Side-chain swaps in a minibinder against an XRE-family HTH domain

The target was a DNA-binding transcriptional regulator (XRE-family HTH domain) from Bacillota.

Target sequence: MKANKLLDLREDKNLTQADIAKTLNVNQTTYSRYERGDINIPLDILIKMALFFNTSIDYILNLTNEKKPYKRKR

Starting binder sequence: DEEEELRKMIEKYREEIIKLIESIGPDDEIVEQIIGLLEEVIERVEFLMKNGNLEPAKELLKEAFRAFIELLKEELEEREREEKQ

A model of the two together, with the target as the first chain:
């Protein structure tokens, strides 16, 4: 079972790991480890990923199959 | 009790972060996305709290507050650069 949905999200945008790493301002090696699930993703990076991919943290972490970002609660 | 004090901390941080977000532009699409992410993280804190995991809930809340404050500072700085150009 996958640790996260980052590979799917990246390939859906036709981006390389280098492209995403540059956008997130992290080393490509570090991003590769995030994508494989070798290390835990810090919360600040998860937030930036969620904004970039227009999705939720739950979706990135494979905790839901709903790709749409959550909406503000009233 | 400990749960009630944590609940008060959650509301305090939520209000402070939302106030900062709305100063950027409450009708902005990226602002709405950031608010949604904040609420997602707060739901995780509340889930931990309801399951009796008060120390992990408190640590997550502190991490979230720092992360969202940094994110908002970066967003404000980016907007100021765009306005000067």
């Amino acid at each position: 079972m996958k640790a996260n949905k980052l590979l799917d999200l990246r390939e859906d945008k036709n981006l390389t790991q280098a492209d995403i790493a540059k956008t997130l301002n992290v080393n490509q090696t570090t991003y590769s480890r995030y994508e494989r699930g070798d290390i835990n993703i810090p919360l600040d990076i998860l937030i930036k990923m969620a904004l970039f991919f227009n999705t939720s943290i739950d979706y990135i972490l494979n905790l839901t199959n709903e790709k749409k970002p959550y909406k503000r609660k009233r | 009790d400990e749960e009630e004090e944590l609940r008060k901390m959650i509301e305090k941080y939520r209000e402070e972060i939302i106030k900062l977000i709305e100063s950027i532009g409450p009708d902005d699409e990226i602002v709405e996305q950031i608010i949604g992410l904040l609420e997602e993280v707060i739901e995780r804190v509340e889930f931990l709290m309801k399951n009796g995991n008060l120390e992990p809930a408190k640590e997550l809340l502190k991490e979230a507050f720092r992360a969202f404050i940094e994110l908002l500072k970066e967003e404000l700085e980016e907007r100021e650069r765009e306005e000067k150009q």

All structures and binding outcomes described here came from computation, and none was measured.

1. E40L was scored, and the predicted verdict was a large loss. In binder helix 2, E40 had rested against target S56, I57, D58 and Y70 and hydrogen-bonded to the backbone of I57 and D58. Leucine cannot make those side-chain bonds, and the candidate could not be placed reliably on the target. The bonds probably outweighed any repulsion from nearby target D58.

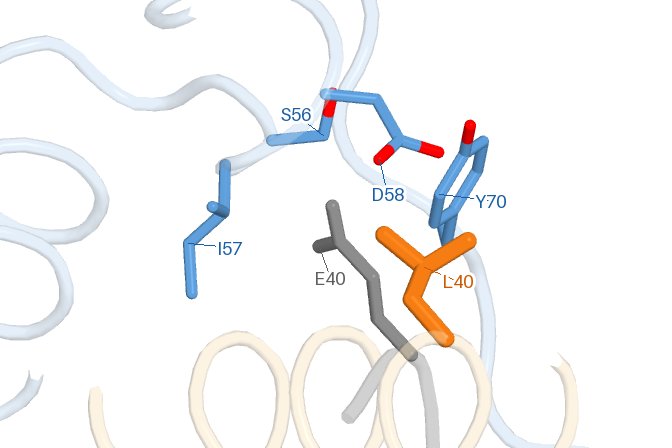
E40L laid onto the earlier design's pose, with the old side chain gray, the new one orange, and target S56, I57, D58 and Y70 blue. Throughout, dashed lines are the polar contacts of just the one model drawn; the text counts only contacts that most of the models share.

2. The modelled outcome of G36A/L37R/E43T was a greatly destabilized complex. In binder helix 2, G36 had grazed target Y70, L37 had nestled against target A50, L51 and I57, and E43 had formed a salt bridge with target K73. No dependable binding mode emerged. Putting a charge on a nonpolar patch was a plausible cause, though no swap was isolated.

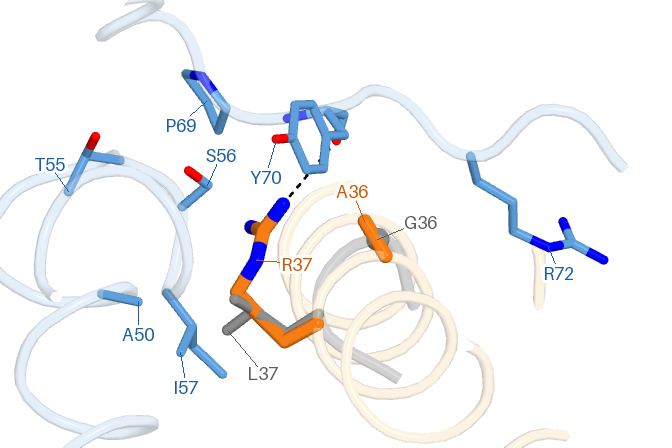
L37R and G36A, with target residues including A50, I57 and Y70.

3. Much weaker binding was computed for I35Y/E40Q/E63M. Binder I35 had leaned on target R72, and E63, in helix 3, on target L43. Glutamine kept roughly the shape of binder E40 but lacked the charge that strengthens hydrogen bonds to backbone amides. The candidate's placement was uncertain, and any of the swaps could have contributed.

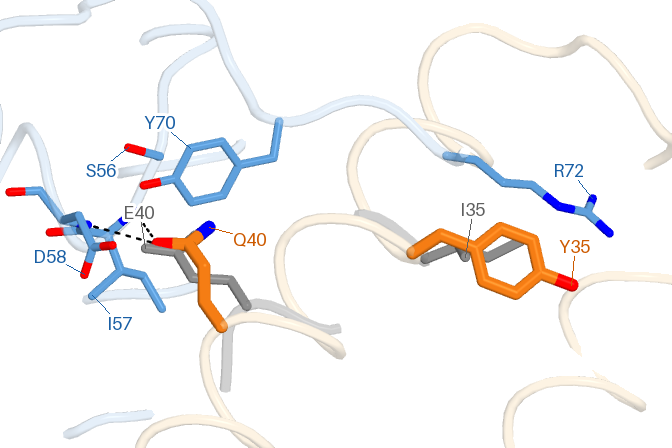
E40Q and I35Y, with target S56, I57, D58, Y70 and R72.

4. L37V appeared to have essentially no effect on predicted binding. Leucine had contacted target A50, L51 and I57, whereas valine met I47 and I57. A smaller branched side chain apparently served this nonpolar patch about as well. The starting design remained the incumbent.

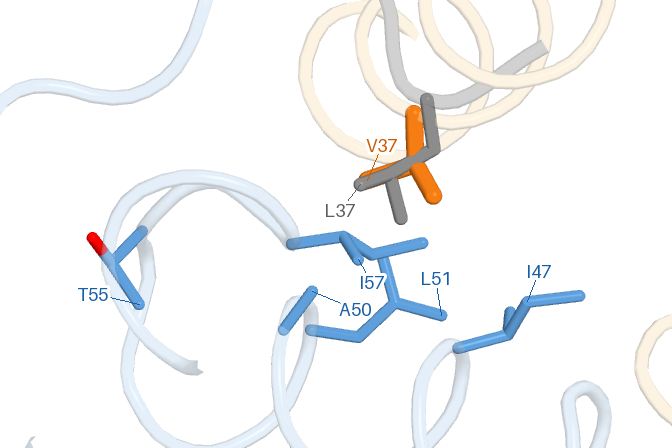
L37V, with target I47, A50, L51, T55 and I57.

5. Introducing D28E/E29D/E75M was predicted to raise binding. Binder positions 28 and 29, in helix 2, and 75, in helix 3, made no lasting target contact before or after. Elsewhere, binder E39 lost its hydrogen bond to the backbone of target K73, so the contacts did not explain the gain. This candidate became the incumbent, and all three swaps were carried forward.

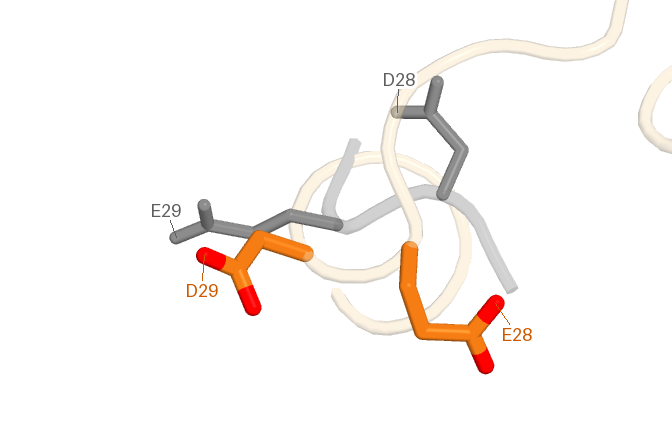
E29D and D28E, with no target residue near enough to be drawn.

6. Against the incumbent, L60Y/E63Y/A67Q lost heavily on predicted affinity. In binder helix 3, Y60 still only brushed target L43, Y63 kept its contact with L43 and added a hydrogen bond to its backbone, and Q67 reached L43 as well as target D44. However, binder Q33 lost its hydrogen bond to target N54, and binder E43 its salt bridge with target K73. Extra bulk on helix 3 may have displaced helix 2.

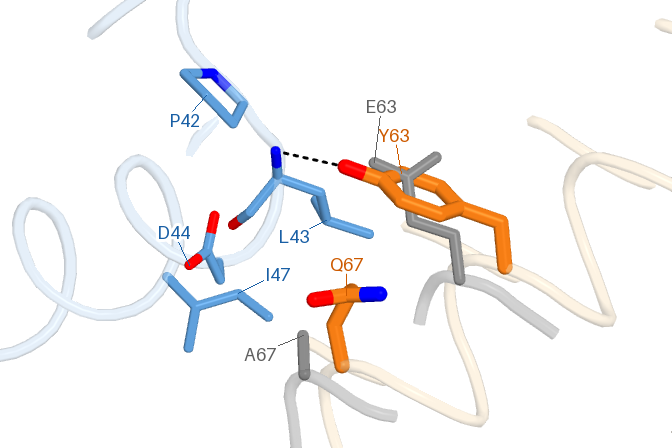
A67Q and E63Y, with target P42, L43, D44 and I47.

7. Scoring Q33Y returned a verdict of a large predicted loss. In binder helix 2, Q33 had lain against target L51 while hydrogen-bonding to target N54. With tyrosine there, no convincing complex was found. A rigid ring probably could not do both jobs of the slender amide side chain.

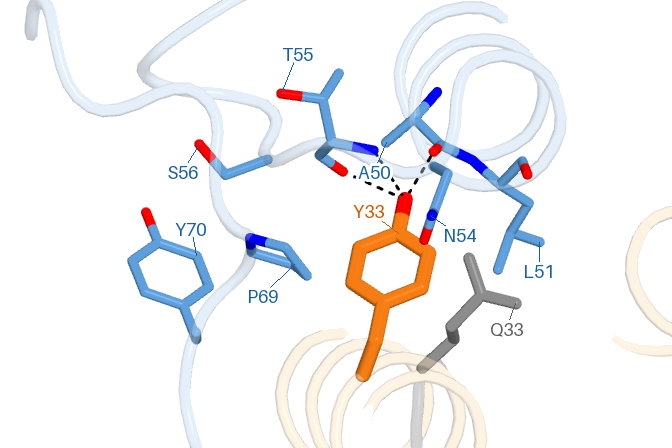
Q33Y, with target residues including L51, N54 and Y70.

8. The outcome of G36F was a strong destabilization of the modelled complex. Glycine had only skimmed target Y70, K71 and R72, while phenylalanine pressed against S56, P69, Y70 and K71. In exchange, binder E32 and I35 lost their packing against target R72, and binder E40 against target Y70. The ring seemed to win contacts at its neighbours' expense.

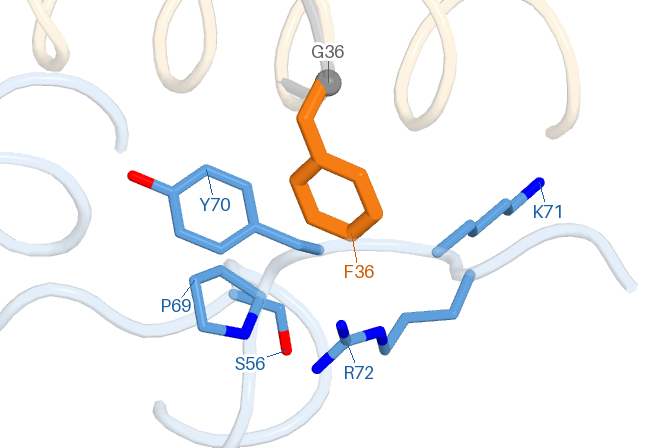
G36F, with target S56, P69, Y70, K71 and R72.

9. For L37M, the computed result was far weaker binding. Methionine kept target L51 and I57, gave up A50, and reached I47 and Y70. Binder Q33 gained contact with target Y70 but lost its bond to N54, while binder E32 and I34 lost packing against target R72 and L51, respectively. Since valine had been tolerated, the longer, unbranched chain may have changed how helix 2 sat.

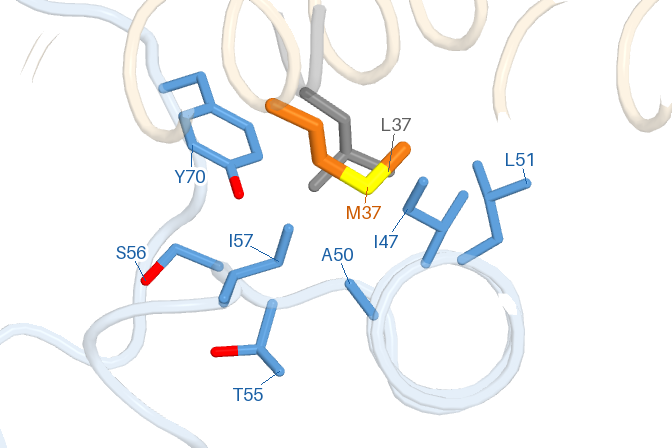
L37M, with target residues including I47, A50, L51, I57 and Y70.

10. Q33R/E63F/A64F appeared to impair predicted binding severely. The swaps removed the binder amide that bonded to target N54 and put two rings on helix 3, where E63 had contacted target L43 and A64 had just reached it. The candidate had no trustworthy docked position. Crowding and the missing amide were both possible causes.

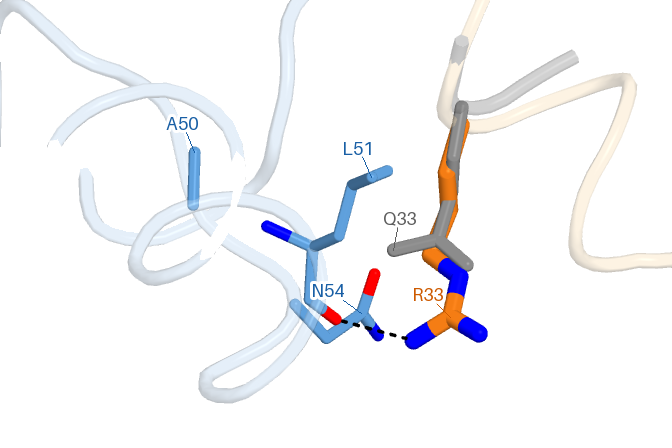
Q33R, with target A50, L51 and N54.

11. Introducing E32D/A64I/F68L was predicted to lower binding sharply. In the incumbent, E32 of helix 2 had lain along target R72 and hydrogen-bonded to its backbone, A64 had grazed target L43, and F68 of helix 3 had covered target I47. The new arrangement was unresolved. Shorter reach at 32, added bulk at 64 or loss of the ring at 68 could each have mattered.

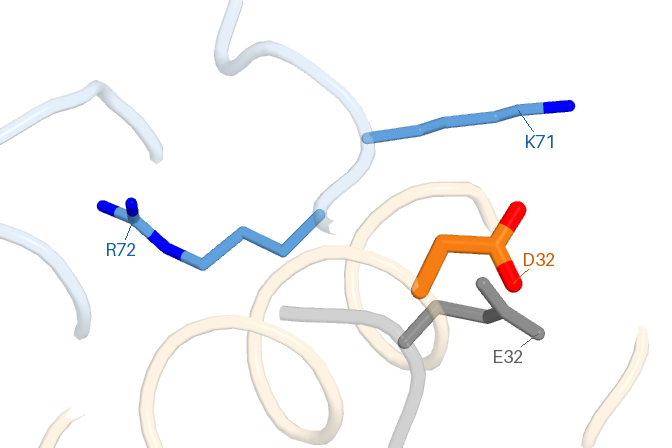
E32D, with target K71 and R72.

12. Compared with the incumbent, A67K lost by a wide margin on modelled affinity. Binder A67 had sat against target D44. Although lysine might seem a natural partner for aspartate, the candidate found no reliable fit. The site may have had too little room, consistent with the loss in candidate 6, which included A67Q.

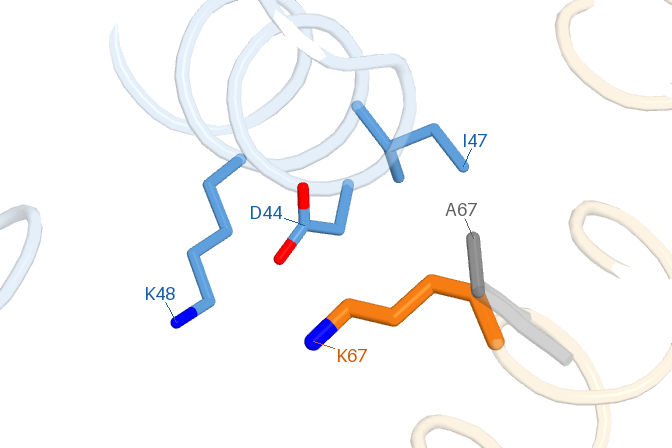
A67K, with target D44, I47 and K48.

13. E43D was scored, and the predicted verdict was a gain. This binder position in helix 2 formed a salt bridge with target K73 both before and after. The contacts alone did not explain the difference, though the shorter aspartate may have given up less freedom on pairing. E43D was carried forward in the new incumbent.

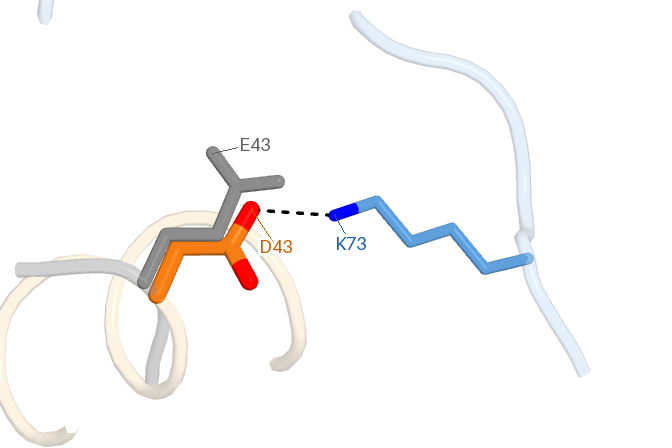
E43D, with target K73.

14. The computed outcome of E63K was a much less stable complex. Binder E63 had rested on target L43, which lysine scarcely reached. Since leucine is uncharged, glutamate had probably contributed through its carbon chain, although a wider effect of reversing the charge was also possible.

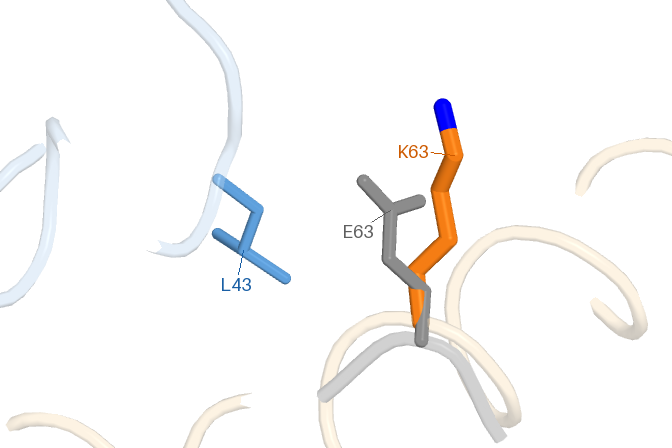
E63K, with target L43.

15. Weaker binding was computed for K8A/Q33N/L60M. Binder position 8, in helix 1, had no persistent target contact either way, and position 60 stayed at the fringe of target L43. Binder N33 only brushed target L51, N54 and P69, without glutamine's packing or hydrogen bond. The shortened amide was the likeliest cause, though it was not tested alone.

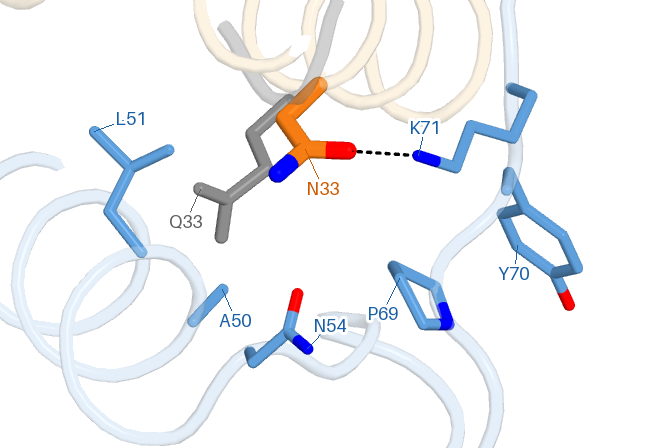
Q33N, with target residues including L51, N54 and P69.

16. I34A appeared to impair modelled binding greatly. In binder helix 2, isoleucine had fitted against target L51, which alanine hardly met. Binder E22 gained a salt bridge with target R72, and binder A67 a contact with target L43, but these did not compensate. Nonpolar cover over target L51 seemed to matter more.

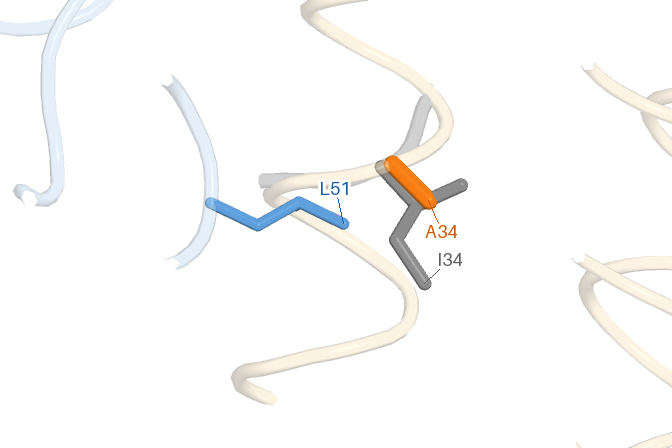
I34A, with target L51.

17. Introducing Y13V/Q33N/F68L lowered predicted binding steeply. Binder Y13, in helix 1, had made no sustained target contact, whereas Q33 had engaged target L51 and N54, and F68 target I47. The complex could not be modelled with confidence. Both Q33N and F68L had appeared in earlier losing combinations, but an effect of Y13V on the binder's fold could not be excluded.

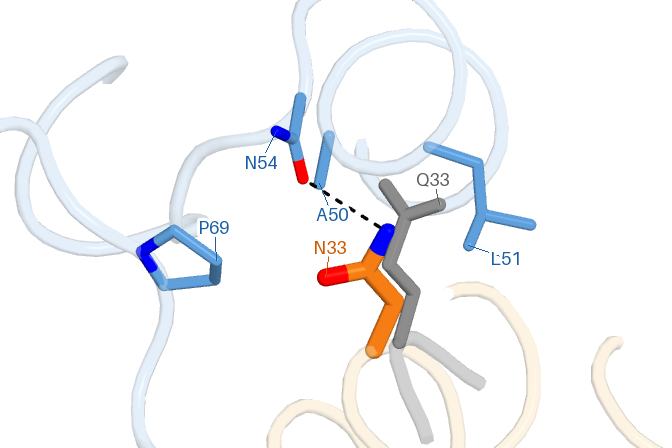
Q33N, with target A50, L51, N54 and P69.

18. Against the incumbent, Q33N/V41A/L71E fell far behind on predicted affinity. Besides shortening binder Q33, the swaps trimmed V41 of helix 2, which had contacted target L43, and put a charge in place of L71 of helix 3, which had contacted target L51. No clear binding geometry resulted. Lost nonpolar packing was a reasonable explanation, but the effects were inseparable.

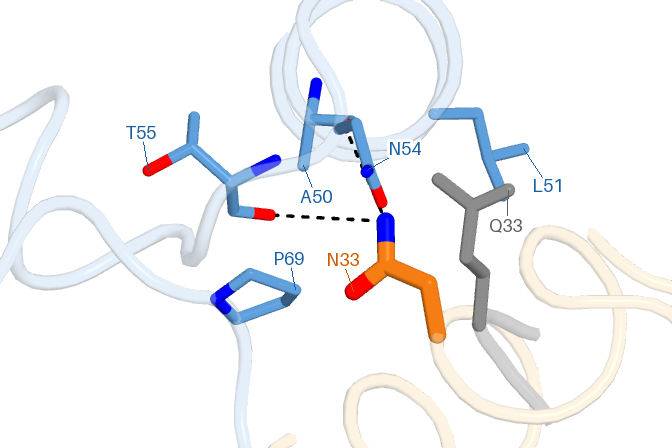
Q33N, with target A50, L51, N54, T55 and P69.

The best design overall was candidate 13, carrying D28E/E29D/E43D/E75M. Its predicted binding was far better than that of the starting design, and its interface was modelled with confidence.

Final binder sequence: DEEEELRKMIEKYREEIIKLIESIGPDEDIVEQIIGLLEEVIDRVEFLMKNGNLEPAKELLKEAFRAFIELLKEMLEEREREEKQ

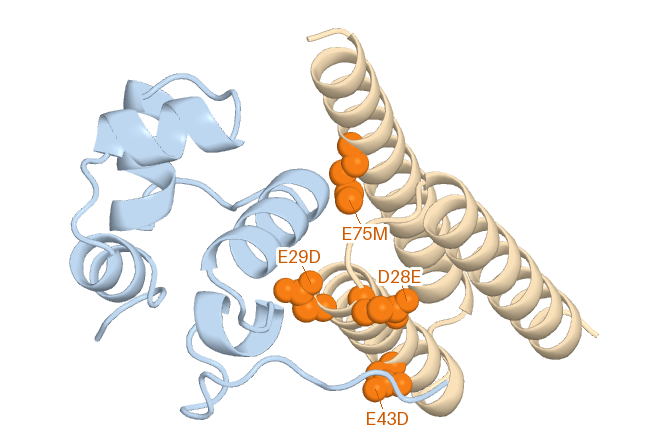
The whole final complex, with the target pale blue, the binder pale orange, and side chains that differ from the start as orange spheres.

The predictions favored a nonpolar centre built from binder helices 2 and 3. Binder I34 and L71 met target L51, F68 met target I47, and V41 met target L43. Position 34 needed more bulk than alanine, while position 37, against target I57, accepted leucine or valine but not methionine. Support for V41, F68 and L71 was less direct, since they were changed only in combinations.

Around that centre, the predictions favored glutamine at binder position 33 for target L51 and N54, glutamate at 40 for the backbone of target I57 and D58, aspartate over glutamate at 43 for target K73, and glutamate over lysine at 63. Binder E32, I35 and E39 held the target's basic tail, and binder E74 paired with target K48. E28, D29 and M75 were favored as a group, for no evident structural reason.

The changes to avoid, by these predictions, were bulky side chains at binder G36 and A67, loss of the hydrogen bonds from Q33 and E40, and probably charges facing the nonpolar centre. New contacts did not pay when they displaced those that already held helix 2 against the target.